The target is a tail assembly chaperone.

Target sequence: MATKTTTARKPAAKKQPSAAELARREAQSKRDTGAPQPVHVEVMGIALDVDPTDVDDFDAMVAMEQGDYRPMLELLIPDEGEREAALTALREESGKLRYSKVVEFVQSVFQSLRQGN

Starting minibinder: SDAFVERTLRLARAAMAFRYLITGRPAEEVVDQTWADALAHLERQGASPEQLDAVRRTARESRDDLIDELRSLRQ

Co-folded model of the target and the binder:
Amino acid sequence: MATKTTTARKPAAKKQPSAAELARREAQSKRDTGAPQPVHVEVMGIALDVDPTDVDDFDAMVAMEQGDYRPMLELLIPDEGEREAALTALREESGKLRYSKVVEFVQSVFQSLRQGN
Amino acid sequence: SDAFVERTLRLARAAMAFRYLITGRPAEEVVDQTWADALAHLERQGASPEQLDAVRRTARESRDDLIDELRSLRQ
């Protein structure tokens, strides 16, 4: 077979689908493969994108039930800088981070995830 | 003891509900996987053979009820 070059080029689609259309296409593709889609949530002024497969961790759920929210926070916000920024946003002006605020944050994220949007 | 099993069941039910609603996986798979994970967790925590057997019995006896419970959340 003679040398032959298959020029594959990214389609230069003139139409740019909306963000909603792209999200729907990706969600359909992942449903076909069984992979869940990340969910955008905003809780207590903190915005994050949560992949449900990243928080589906039984050990982290057990730790949380025992009062240790650190493993779940690391799953919810894997980037240390973003995680520290989120915790800072939950602090009082005094710098105190109340345990009840961390609990409220995590539980509100879970409630948003259960609503699927 | 009964308290050990009841606490384990409570944790497993909470985890199952979360997993089912978040992932959309079939209820049977979620129940079975959650019990497998719970047993692995308890074994790593040093649960006795008697404790593990009690949890295994509870998992078997509760399976159909837990599946029905999860499916009722689908709405």

Every structure here, and every verdict on whether a mutation strengthens, weakens or preserves binding, is computed rather than measured.

Q: Suppose we mutate I to M at position 22 of the binder. What happens to binding?

A: It is predicted to weaken. In helix 1, I22 rests against the target's P52, L113 and R114, and with methionine the binder cannot be placed reliably. This patch may prefer a shorter, branched side chain. The starting design remains our baseline.

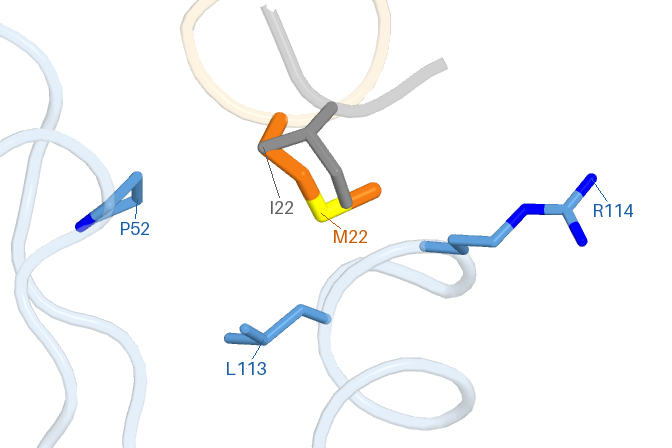
I to M at position 22, with the old side chain gray, the new one orange, and target residues P52, L113 and R114 blue. These views use one predicted model apiece and draw its polar contacts as dashes; the text goes by what most predictions agree on, which may be fewer bonds.

Q: Do L to Y at position 11 and A to P at position 36 together affect binding?

A: They seem to: predicted binding improves, and this design becomes the baseline. L11 touches the target's E65; tyrosine also reaches its V62 and hydrogen-bonds to its Q66. The binder's L21 gains a backbone hydrogen bond to target N117. Position 36 makes no lasting contact either way, though its contribution cannot be separated out.

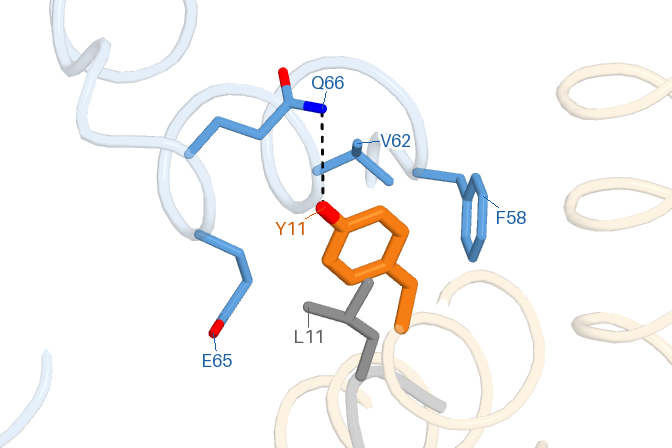
L to Y at position 11, with target F58, V62, E65 and Q66.

Q: We need a binder at least as good as the baseline. Does Y to N at position 11, with R to T at position 25, clear that bar?

A: No, it is predicted to fall short. Asparagine keeps the target's V62 but loses E65 and Q66, while threonine gives up a loop salt bridge to target D56. Either loss could matter.

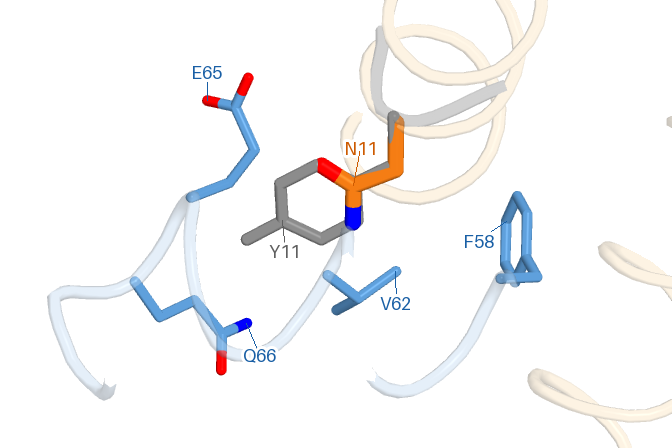
Y to N at position 11, with target F58, V62, E65 and Q66.

Q: What if we introduce L to F at position 21 and D to Q at position 37?

A: Binding is expected to weaken sharply. In the baseline, L21 meets the target's R114 and N117, and D37 lies against its F58. The mutant has no dependable pose, so contacts cannot tell us which mutation is responsible.

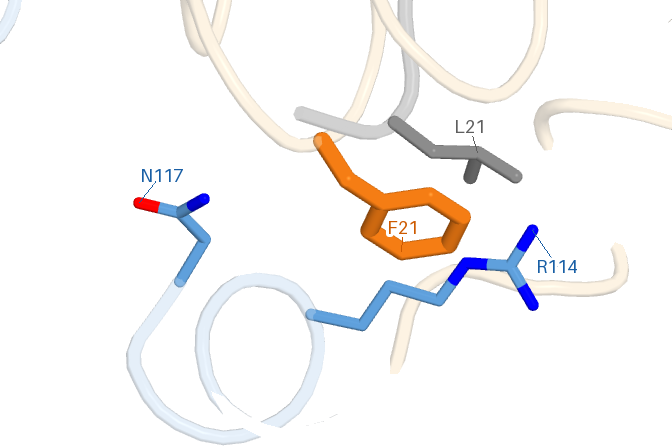
L to F at position 21, with target R114 and N117.

Q: Does L to M at position 73 make a difference?

A: Apparently so: modelled binding weakens. Neither side chain at this helix 3 position holds a contact with the target, so the interface offers no explanation.

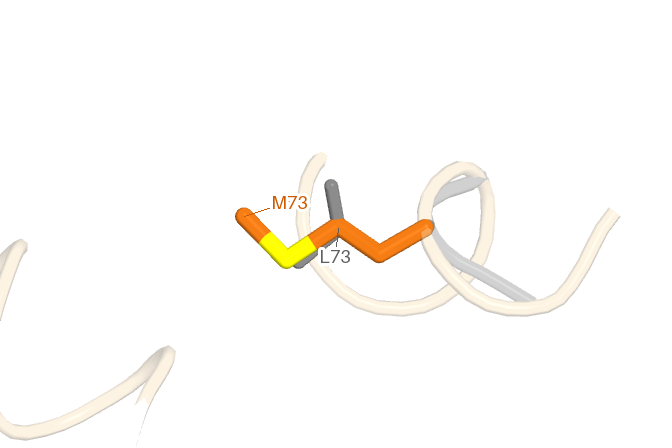
L to M at position 73, with the old binder laid onto the new pose and no target residue near enough to draw.

Q: Can a design with R to Y at position 19 and I to Y at position 22 match the baseline?

A: No, the prediction puts it far below, with no trustworthy placement. Tyrosine cannot replace the salt bridge from R19 to target D56, and may be too bulky where I22 fits among target P52, F110, L113 and R114.

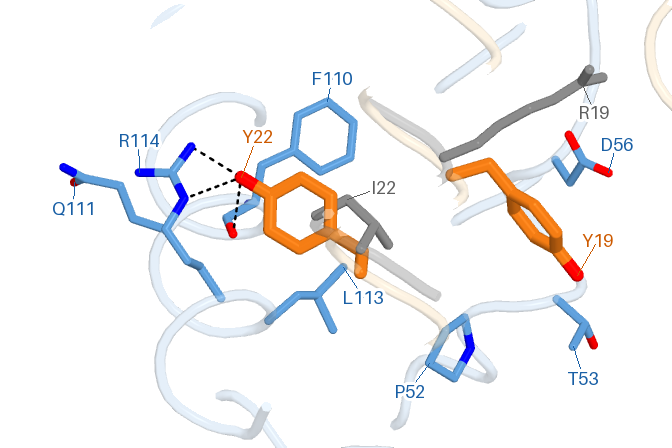
R to Y at position 19 and I to Y at position 22, with target P52, T53, D56, F110, Q111, L113 and R114.

Q: Imagine A to I at position 14. How does binding respond?

A: It is predicted to weaken. Alanine only grazes the target's E65, whereas isoleucine presses against it. Perhaps a larger nonpolar group is unwelcome beside that charged side chain.

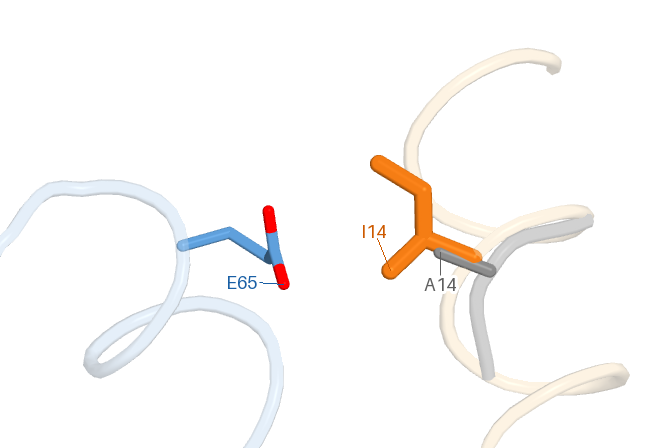
A to I at position 14, with target E65.

Q: Is binding affected by F to R at position 18 plus A to R at position 38?

A: It seems so: computed binding drops steeply, and the pose becomes uncertain. F18 sits among the target's V55, M61 and F110, and A38 against its F58. Both mutations bring charge to greasy surfaces, where burying it is probably costly.

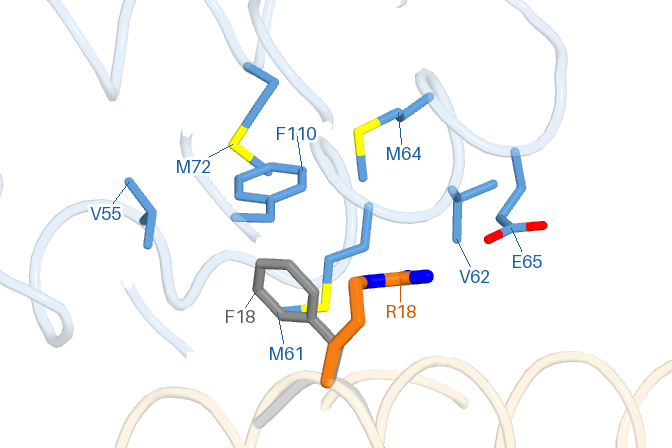
F to R at position 18, laid onto the earlier design's pose, with target V55, M61, V62, M64, E65, M72 and F110.

Q: Does H to F at position 41, with L to M at position 73, measure up to the baseline?

A: Yes, and it is predicted to surpass it, so both mutations carry forward. In helix 2, phenylalanine loses histidine's hydrogen bond to target D59 but stays against target F58 and V62, which plausibly favor a nonpolar ring. Since M73 alone fares worse and still makes no lasting contact, F41 likely supplies the gain.

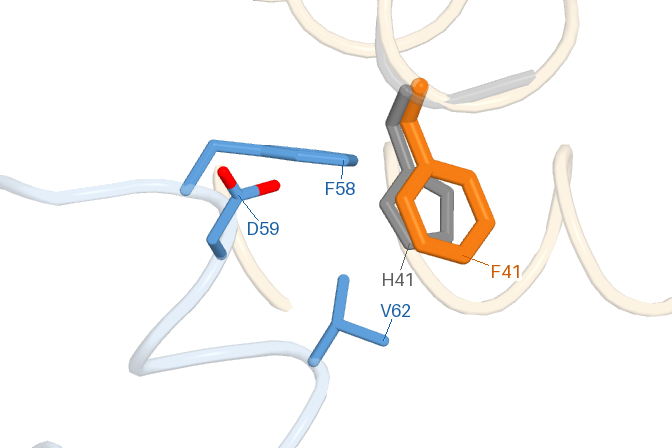
H to F at position 41, with target F58, D59 and V62.

Q: Suppose we try A to K at position 15 and D to F at position 37. What follows?

A: Predicted binding is much weaker, and no convincing pose emerges. A15 and D37 both touch the target's F58, so either larger replacement might crowd that ring.

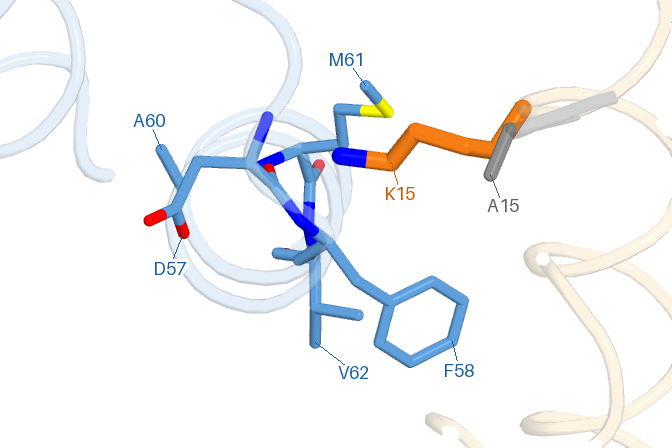
A to K at position 15, laid onto the earlier design's pose, with target D57, F58, A60, M61 and V62.

Q: Do A to V at position 14 and F to H at position 41 alter binding?

A: They appear to: modelled binding falls greatly, leaving the binder's position in doubt. Valine adds bulk beside target E65, and histidine restores a polar ring beside target F58 and V62. Earlier designs suggest that both could hurt.

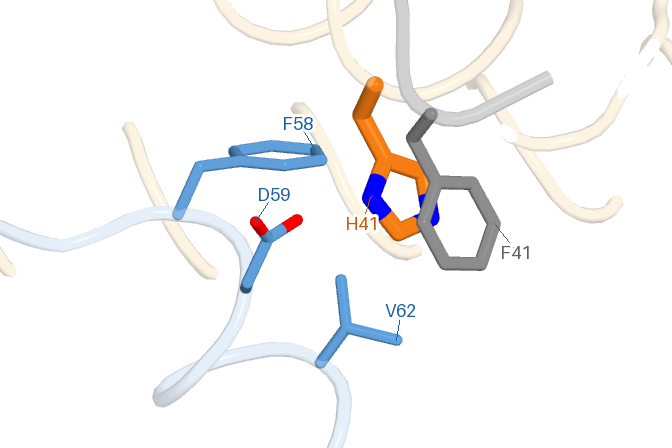
F to H at position 41, with target F58, D59 and V62.

Q: Is F to M at position 18 at least as good as the baseline?

A: Yes, it is predicted to be about equal, though it is not kept. Methionine retains the target's M61 and F110 and trades V55 for M64. Hydrophobic character seems to matter more here than an aromatic ring.

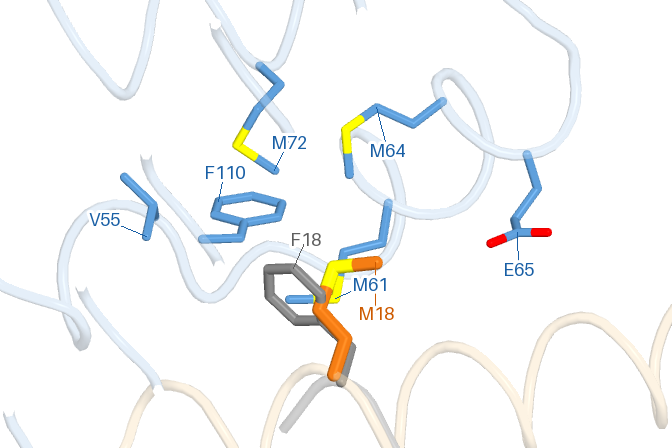
F to M at position 18, with target V55, M61, M64, E65, M72 and F110.

Q: What happens if we mutate R to K at position 74?

A: Little change is predicted, and the baseline stands. Arginine merely brushes the target's N117; lysine keeps the charge and loses that marginal contact.

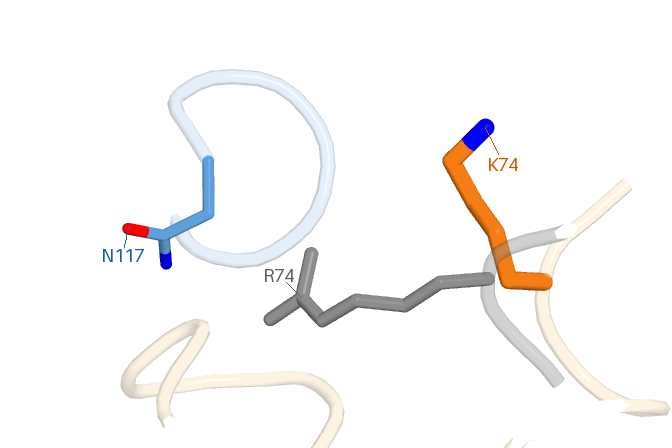
R to K at position 74, with target N117.

Q: Does A to V at position 12 influence binding?

A: Not noticeably, according to the prediction, so alanine stays. Valine turns a faint touch on the target's F58 into firmer contact, but to no evident benefit.

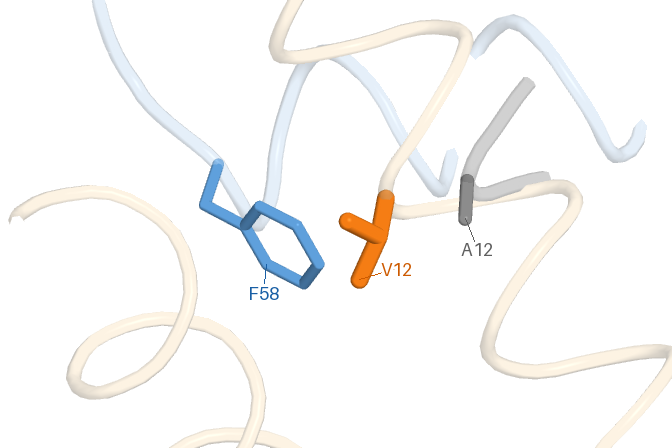
A to V at position 12, with target F58.

Q: Does T to I at position 23 hold its own against the baseline?

A: Yes, it is predicted to surpass it by far, and it becomes the baseline. Threonine only skims the target's P52 and N117, while isoleucine settles against its P52, V55 and D56. The binder's F18 also gains contact with target M72. Replacing a hydroxyl with more hydrocarbon probably fills a mostly nonpolar patch.

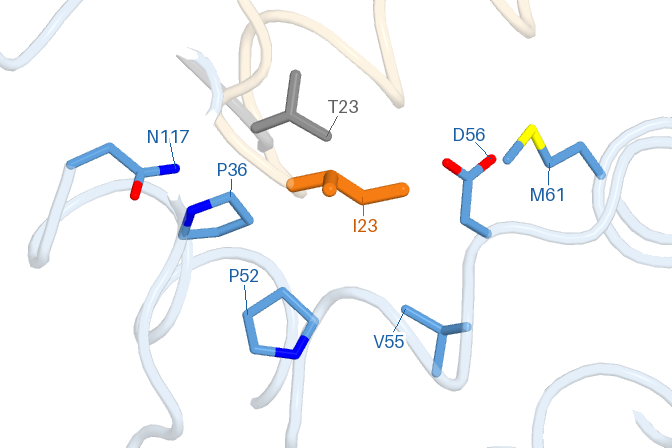
T to I at position 23, with target P36, P52, V55, D56, M61 and N117.

Q: Suppose we introduce L to F at position 21 by itself. What do we expect?

A: Predicted binding hardly changes, and leucine stays. Both residues lie against target R114 and make a backbone hydrogen bond to target N117. This casts suspicion on D to Q at position 37 in the earlier pairing, although the baseline has since changed.

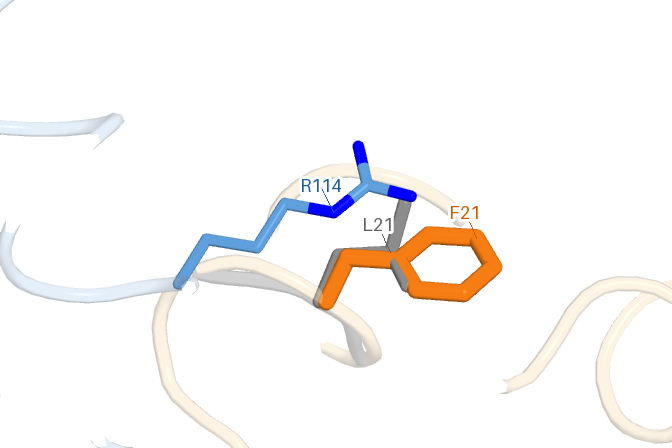
L to F at position 21, with target R114.

The best design carries L to Y at position 11, T to I at position 23, A to P at position 36, H to F at position 41 and L to M at position 73. It is predicted to bind far better than the start, with a confidently modelled interface.

Final sequence: SDAFVERTLRYARAAMAFRYLIIGRPAEEVVDQTWPDALAFLERQGASPEQLDAVRRTARESRDDLIDELRSMRQ

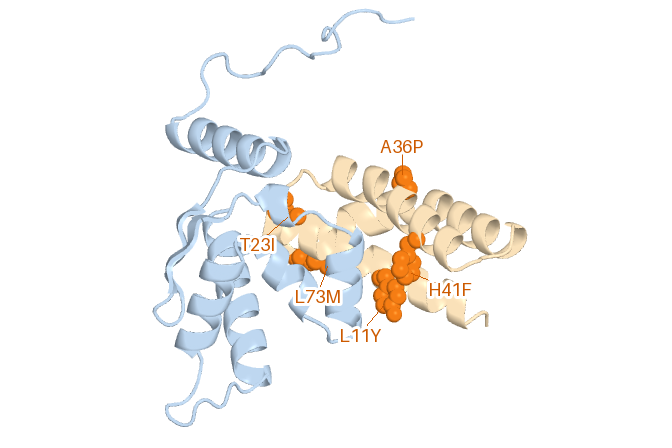
The final complex, with the target pale blue, the binder pale orange and the side chains that differ from the start as orange spheres.

So what does this target want? The predictions favor hydrophobic side chains along binder helix 1: phenylalanine or methionine at 18 against target M61 and F110, isoleucine at 22 against target L113 and R114, and especially isoleucine at 23 against target P52 and V55. Position 21 accepts leucine or phenylalanine. On helix 2, they favor phenylalanine at 41, beside target F58 and V62.

Evidence from paired mutations is less certain, but supports keeping the binder's Y11 for its hydrogen bond to target Q66, its R19 for the salt bridge to target D56, and its A15, D37 and A38 around target F58. The predictions discourage branched bulk at binder position 14, methionine at 22 and, more tentatively, tyrosine at 22 or long charged side chains at 15, 18 and 38.